Client: A tyrosine on a helix of the Schistosomatidae dynein light chain marks a site that also takes in a nearby loop and strand.

The target is: MTSSDNKLVAVVKYVDMPEEMQNDAVELCYQGMEKFGEECKIATYLKKEFDNRYGKHWHCVVGKSFGSYISHEENKFIFFHLNDYYVILYKAG

My starting nanobody is: QLQLVESGGGLVQAGGSMRLSCAASRNTGIFSIGWHRQAPGKQRELVAKIVLTRIDYADSVKGRFTISRDNTKNTVYLQMNSLKVEDTAVYYCAAEFLLNGKEYWGQGTQVTVSS

Predicted complex (target, then binder):
Amino acid sequence: MTSSDNKLVAVVKYVDMPEEMQNDAVELCYQGMEKFGEECKIATYLKKEFDNRYGKHWHCVVGKSFGSYISHEENKFIFFHLNDYYVILYKAG
Amino acid sequence: QLQLVESGGGLVQAGGSMRLSCAASRNTGIFSIGWHRQAPGKQRELVAKIVLTRIDYADSVKGRFTISRDNTKNTVYLQMNSLKVEDTAVYYCAAEFLLNGKEYWGQGTQVTVSS
């Protein structure tokens, strides 16, 4: 049932990250989607903003279908989707 | 953790004007923000809200009420003109977040329109 739902919601699939950082990630994802539309540019935007706000060595994957297996720093991982864009954002290194 | 605080309510004569303010403690991640009201014995109803860049009004207030947002103050306003006794209600500020669709509500401010 999608006929009356024009709601835009970021759905978290798995997370190890403080809620305020999660809010930053989903908002930046929305902004990247509005500005660029291309997965690589959205990922670049998120990664660079998180590097600036939370220290270096963030990594971001944006796509519509992928598998992943990732080691990350404690409290520095989120996997969510916004519409049909799936996003992994994490710090490692 | 979002806090919404309404102000500006009170008593006003029919035909008068009043402006409500909703101060938000944070402004990041909000999908929609706006005003609802609940008159005595009635269900809470939407008055006006900003959804991303679009503004929605209840039919009963169109042309009389205007919602606006000042992002520098994290504040949403409801300008109410040509007030009617039927506008008497508790007015609530409410916001929905992008993250999992979480909703936040203020405590409400009373608006009383006297004839």
């Amino acid at each position: 049932m999608t006929s009356s739902d024009n709601k835009l919601v970021a759905v978290v699939k798995y997370v190890d990250m403080p809620e305020e950082m999660q809010n930053d990630a989903v908002e930046l994802c929305y902004q990247g989607m509005e500005k660029f539309g291309e997965e690589c540019k959205i990922a670049t935007y998120l990664k660079k903003e998180f590097d600036n706000r939370y220290g270096k060595h963030w990594h971001c994957v944006v796509g519509k279908s992928f598998g992943s297996y990732i080691s990350h720093e404690e409290n520095k991982f989120i996997f969510f989707h916004l519409n049909d864009y799936y996003v992994i954002l994490y710090k490692a290194g | 953790q979002l806090q919404l605080v309404e102000s500006g309510g009170g008593l006003v004569q029919a035909g008068g004007s009043m402006r409500l303010s909703c101060a938000a403690s944070r402004n990041t991640g909000i999908f929609s923000i706006g005003w609802h009201r609940q008159a005595p014995g009635k269900q809470r109803e939407l008055v006006a809200k900003i959804v991303l860049t679009r503004i929605d009004y209840a039919d009963s207030v169109k042309g009389r009420f205007t919602i606006s947002r000042d992002n520098t103050k994290n504040t949403v306003y409801l300008q109410m003109n040509s007030l009617k006794v039927e506008d008497t209600a508790v007015y609530y500020c409410a916001a929905e977040f992008l993250l999992n669709g979480k909703e936040y509500w203020g405590q409400g401010t009373q608006v009383t329109v006297s004839s």

How do they meet?

Consultant: Every verdict on binding here comes from a prediction, and the structures too are computed, not measured. With each chain numbered sequentially, that tyrosine is target Y30, and it meets the binder's CDR2. CDR1 reaches target E20 and E27 on the same helix, while CDR3 spans the helix and the stretch from target K7 to V12.

Client: Binder L98 in CDR3 rests against target L8 and shares a backbone hydrogen bond with A10. Would L98→W likely compromise the hold?

Consultant: Yes, severely, by the prediction. No reliable pose emerges, and I suspect the indole is too bulky there.

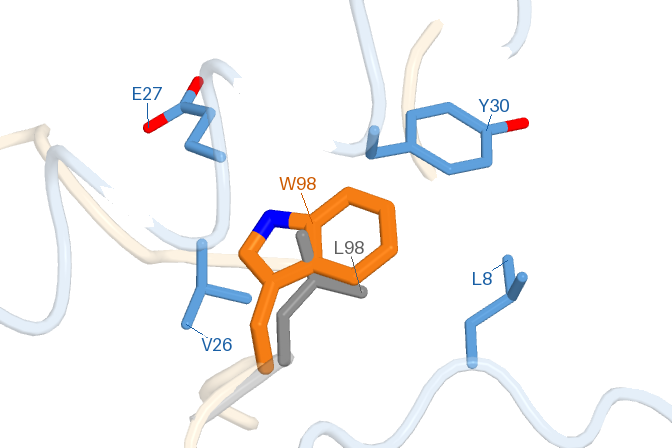
Binder L98→W is shown with the old side chain gray, the new one orange, and target L8, V26, E27 and Y30 blue. The close-ups each come from a single predicted structure, whose polar contacts are dashed; the discussion ignores those that don't recur across predictions.

Client: Binder F97 lies against target N23. In what direction, if any, would F97→L move binding?

Consultant: Upward, in the model, so it is carried forward. Leucine only grazes N23, but binder L98 gains contact with target V26. Removing the ring may let CDR3 settle against the helix.

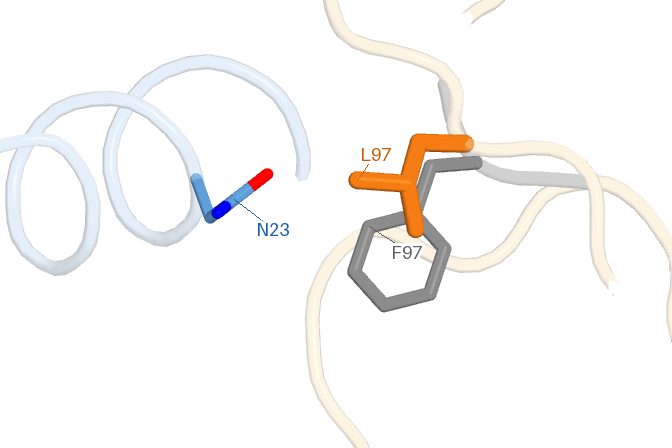
Binder F97→L is shown beside target N23.

Client: Binder R54 in CDR2 has no steady partner, while L99 in CDR3 touches target Q22 and V26. Is R54→N/L99→I expected to enhance or reduce affinity?

Consultant: It is expected to reduce it greatly against the best design so far, leaving no dependable pose. Isoleucine's branch near the backbone may fit poorly, but either mutation could be responsible.

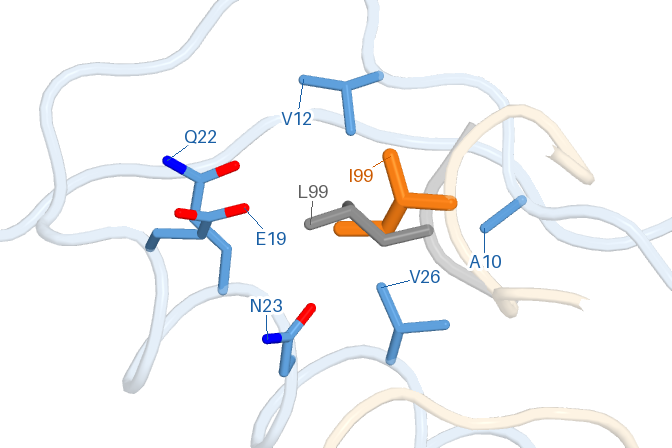
Binder L99→I is shown with target Q22, N23 and V26.

Client: Binder T28 in CDR1 brushes target N23, D24 and E27. Would T28→K likely loosen the hold?

Consultant: Yes, a looser hold is predicted. Lysine looks suited to those acids, but the mutant's placement is uncertain, so the contacts offer no explanation.

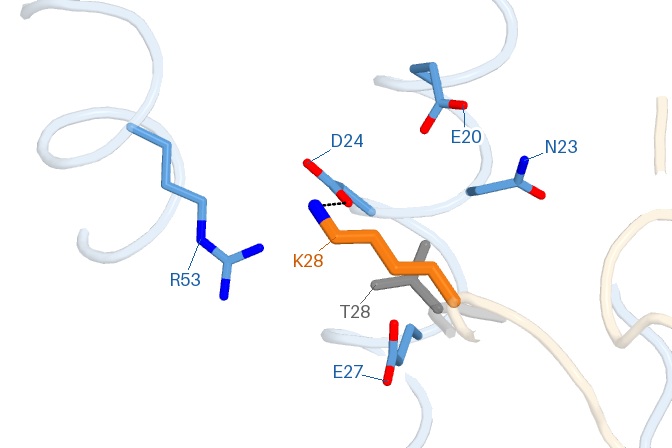
Binder T28→K is shown with target E20, N23, D24 and E27.

Client: Binder L99 sits against target Q22 and V26. Which way, if any, would L99→Y move binding?

Consultant: Sharply downward, in the prediction, with no trustworthy pose. A long ring with a polar tip probably cannot fit against the helix as leucine does.

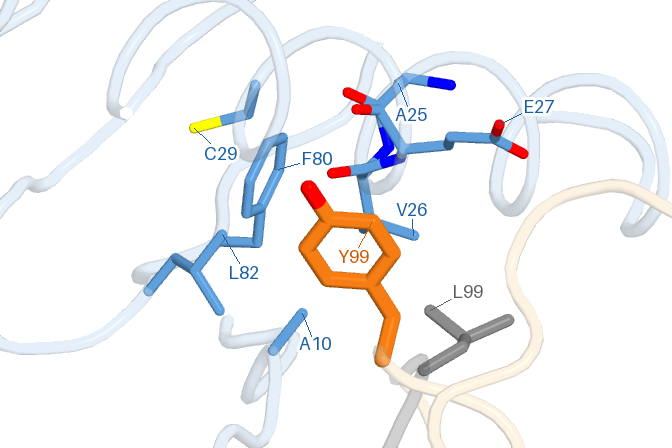
Binder L99→Y is laid onto the earlier design's pose, near target A10, A25, V26 and C29.

Client: Binder L97 only grazes target N23. Is L97→Y expected to be affinity-enhancing or affinity-reducing?

Consultant: Expected to be reducing. Tyrosine restores fuller contact with N23, as phenylalanine had, which suggests that a ring here costs more than that contact repays.

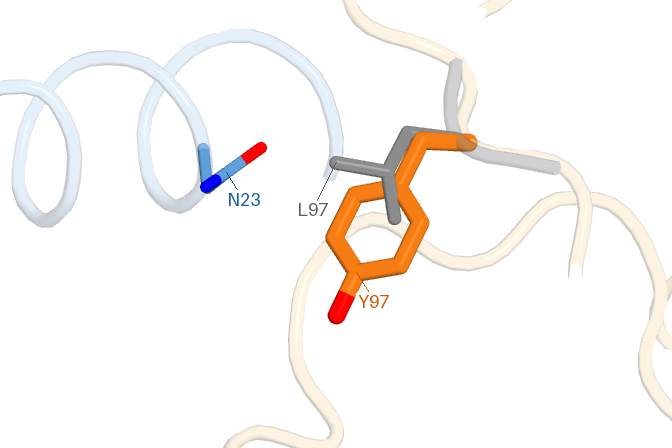
Binder L97→Y is shown beside target N23.

Client: Would L97→H, at that same light contact with target N23, likely compromise the hold?

Consultant: Yes, the modelled loss is large, and the pose is unresolved. Leucine outranks all three rings, so this position seems to prefer a flexible aliphatic side chain.

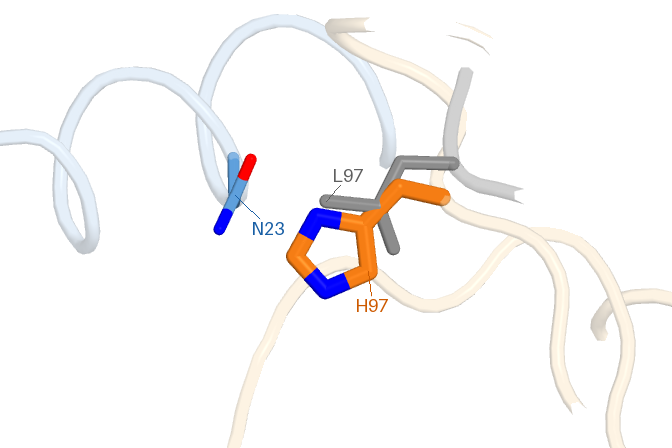
Binder L97→H is shown beside target N23.

Client: Binder L52 in CDR2 leans on target Y30, and binder E96 in CDR3 forms a salt bridge with target K7. Where would L52→R/E96→W move binding?

Consultant: Upward, by the prediction, so both join L97 in the best design so far. R52 keeps the Y30 contact and adds a salt bridge to target E27. W96 gives up its bridge and skims target N6, L8 and V9. Binder L98, L99 and N100 gain contact with target Y30, N23 and V12, respectively. Arginine plausibly suits a ring beside an acid, though neither mutation can be credited alone.

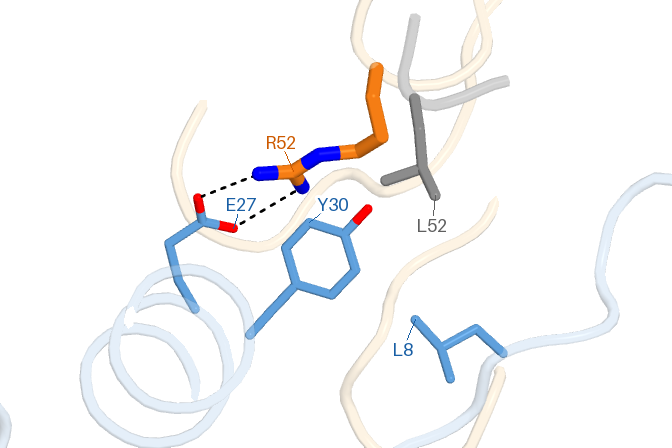
Binder L52→R is shown with target L8, E27 and Y30.

Client: Binder F31 in CDR1 contacts target L8. Is F31→Y expected to enhance or reduce affinity?

Consultant: It is expected to do neither, so F31 stays. Tyrosine keeps L8 and also reaches target K7, apparently to little benefit.

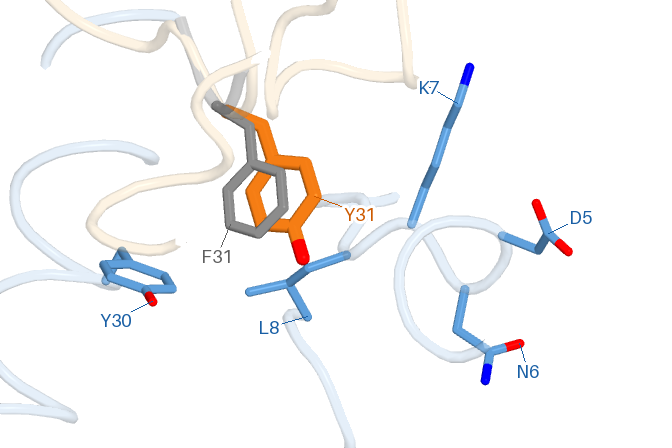
Binder F31→Y is shown with target D5, K7 and L8.

Client: Binder T28 brushes target N23, D24 and E27, while binder R52 engages target E27 and Y30. Would T28→N/R52→S likely weaken the hold?

Consultant: Yes, it is predicted to weaken. N28 hydrogen-bonds to target D24 and the E20 backbone, and S52 to target Y30. These bonds may not repay the lost salt bridge and packing, but the two effects cannot be separated.

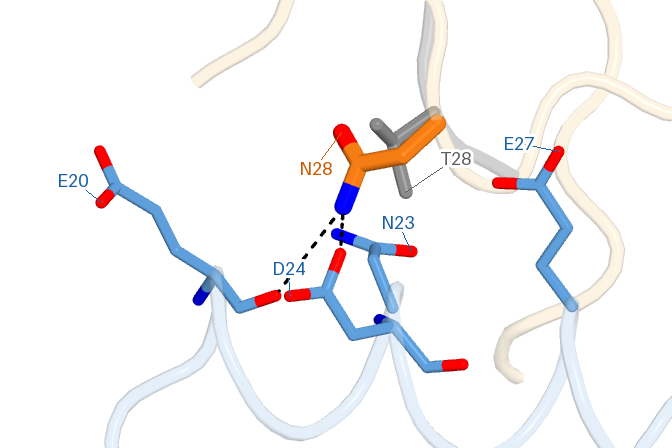
Binder T28→N is shown with target E20, N23, D24 and E27.

Client: Binder L99 now nestles against target Q22, N23 and V26. In what direction would L99→F move binding?

Consultant: Far downward, in the model, with no credible pose. Since phenylalanine lacks tyrosine's hydroxyl, the ring's bulk or shape is the likelier problem for both.

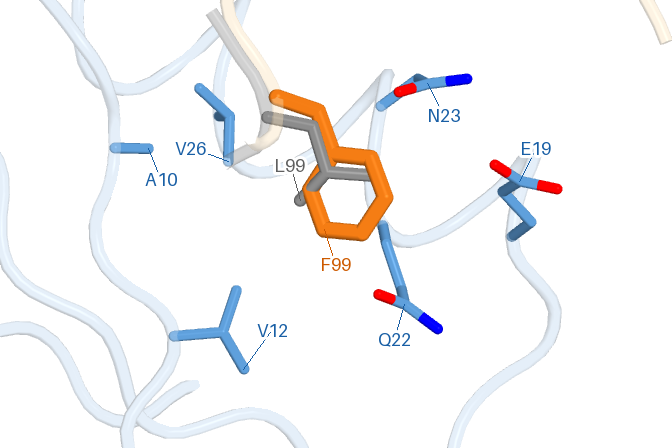
Binder L99→F is shown with target Q22, N23 and V26.

Client: Binder W96 skims target N6, L8 and V9. Binder N100 hydrogen-bonds to the backbone of target A10 and V12 and lies against V12. Is W96→L/N100→F expected to raise or lower affinity?

Consultant: It is expected to lower it greatly, and the binder cannot be placed reliably. Phenylalanine has no amide to offer the strand, which may matter, though W96→L could contribute.

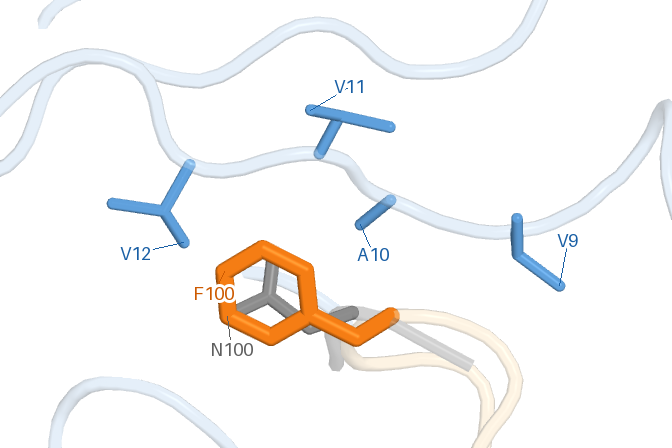
Binder N100→F is shown with target V9, A10, V11 and V12.

Client: Would N100→W alone, at those contacts with target A10 and V12, likely compromise the hold?

Consultant: Yes, the computed hold weakens. Tryptophan keeps the A10 backbone bond and covers target V11 and V12, while binder R26 settles against target N23. The bond to V12's backbone disappears, and extra nonpolar contact apparently does not compensate.

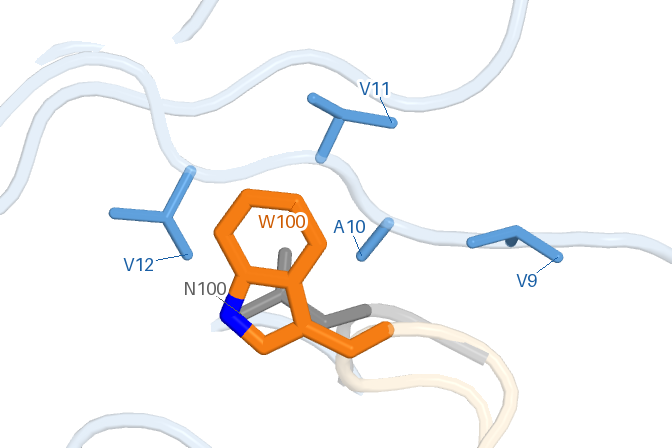
Binder N100→W is shown with target A10, V11 and V12.

Client: In the best design so far, binder R26 in CDR1 just brushes target N23, and binder L99 meets target Q22, N23 and V26. Which way would R26→K/L99→Y move binding?

Consultant: Steeply downward, by the prediction, without a settled pose. L99→Y does much the same alone, so it probably suffices to explain this.

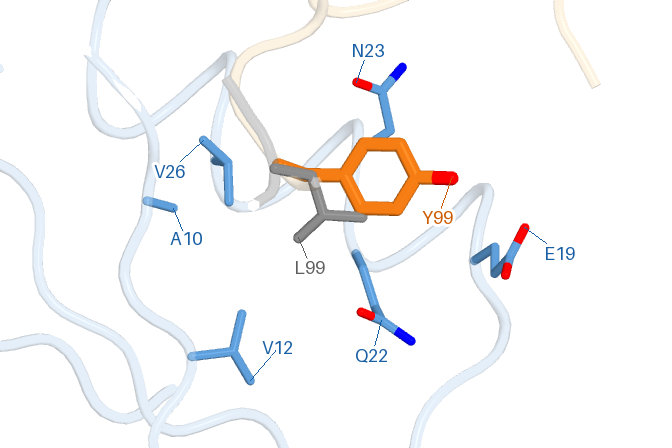
Binder L99→Y is shown with target Q22, N23 and V26.

Client: Binder W96 skims the target's loop, and binder N100 bonds to target A10 and V12. Is W96→K/N100→Y expected to enhance or reduce affinity?

Consultant: It is expected to reduce it. K96 only grazes target V9, while Y100 keeps both hydrogen bonds and touches target V11 and V12. Binder L98 loses target L8, hinting that one or both mutations shift CDR3.

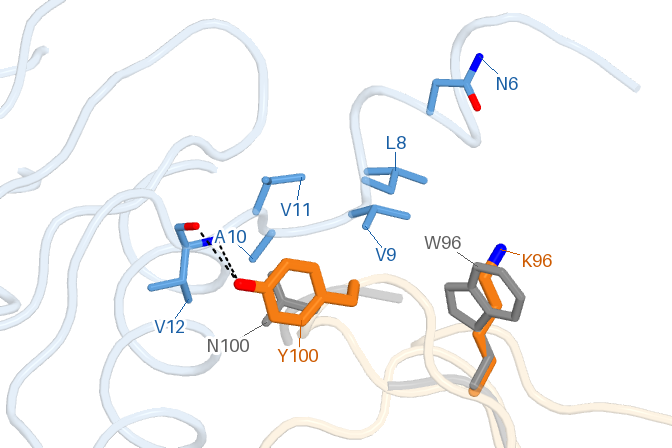
Binder W96→K/N100→Y is shown with target N6, L8, V9, A10, V11 and V12.

Client: Binder F31 rests on target L8. Would F31→K likely compromise the hold?

Consultant: Unlikely; the hold is predicted to tighten, and K31 is carried forward. Lysine keeps the L8 contact and hydrogen-bonds to the backbone of target D5, although binder L98 loses target Y30. Its hydrocarbon stem probably stands in for the ring while its amine reaches a carbonyl.

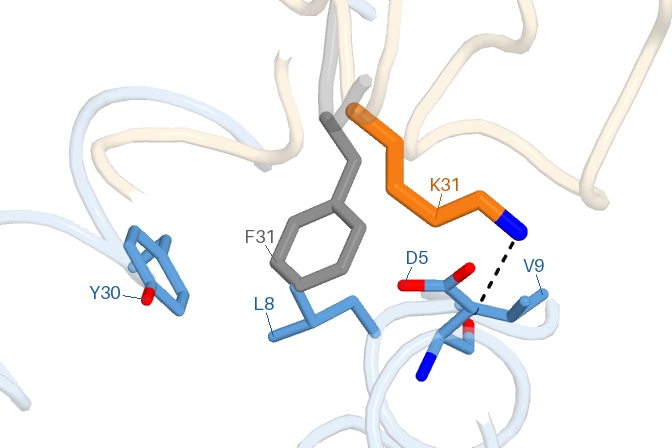
Binder F31→K is shown with target D5, L8, V9 and Y30.

Client: Binder L98 touches target L8 and V26 and pairs with the A10 backbone. In what direction would L98→N move binding?

Consultant: Far downward, in the model, and no clear pose remains. Asparagine is near leucine's size but polar. Taken with the tryptophan mutant, that suggests both size and hydrophobicity matter here.

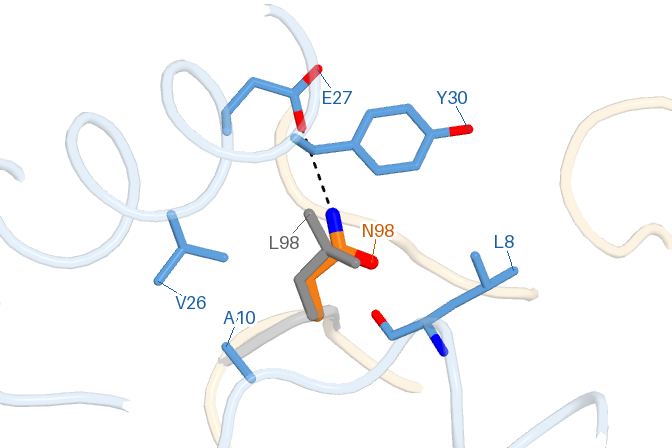
Binder L98→N is shown with target L8, A10 and V26.

Client: Binder N100 still bonds to target A10 and V12. Is N100→Y alone expected to be affinity-enhancing or affinity-reducing?

Consultant: Expected to be reducing. Tyrosine keeps both bonds and adds target V11, but binder L99 loses target Q22. The ring may nudge its neighbour out of position.

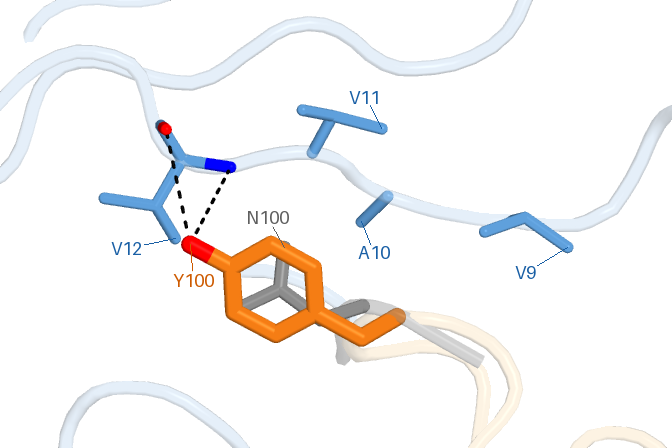
Binder N100→Y is shown with target A10, V11 and V12.

Client: Binder R26 now forms a salt bridge with target E20. Which way, if any, would R26→S move binding?

Consultant: Predicted binding stays about level, so R26 remains. Serine finds no lasting partner, suggesting that the bridge contributes little.

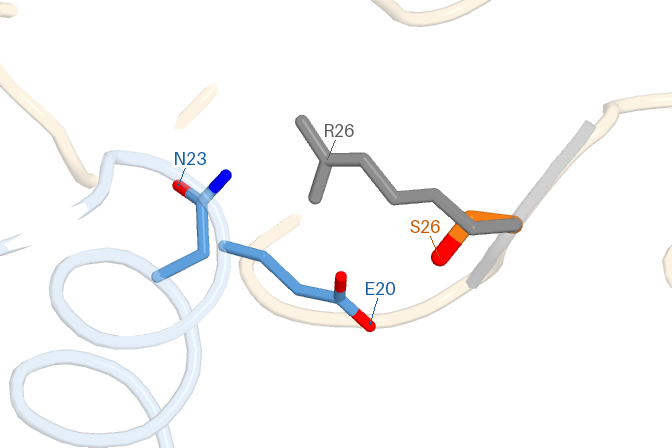
Binder R26→S is shown with target E20 and N23.

Client: Which design comes out best overall?

Consultant: The one carrying F31→K/L52→R/E96→W/F97→L: QLQLVESGGGLVQAGGSMRLSCAASRNTGIKSIGWHRQAPGKQRELVAKIVRTRIDYADSVKGRFTISRDNTKNTVYLQMNSLKVEDTAVYYCAAWLLLNGKEYWGQGTQVTVSS

It is predicted to bind far better than the start, with moderate confidence in the interface. Its CDR2 also engages the target's N-terminal end: binder K49 and R54 form salt bridges with target D5, binder V51 rests against D5, and R54 hydrogen-bonds to target S4.

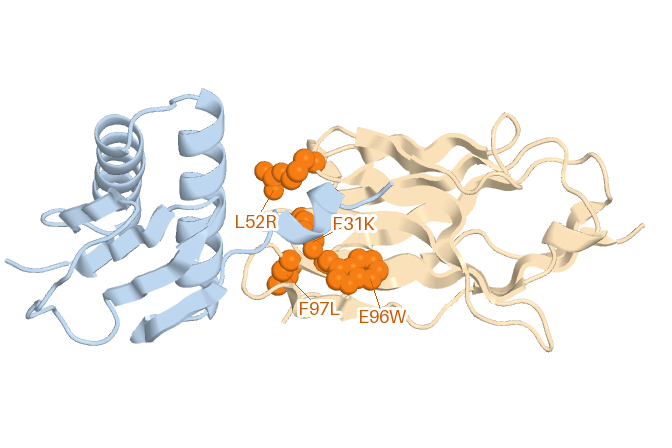
The final complex is shown with the target pale blue, the binder pale orange, and side chains that differ from the start as orange spheres.

Client: What does this target want from a binder?

Consultant: The predictions favor a CDR3 core of binder L98 and L99 against target L8, Q22 and V26, followed by a compact, polar N100 bonding to the backbone of target A10 and V12. Around that core they favor long, positive side chains that both pack and bond: binder K31 at target L8 and D5, and binder R52 at target E27 and Y30, though R52's gain is seen only together with W96. Binder position 97 does best with leucine, while position 26 tolerates losing its charge.

On the binder, they argue against aromatic rings from 97 through 100, asparagine at 98 and lysine at 28. Fit appears to matter more here than added bulk or a nearby opposite charge.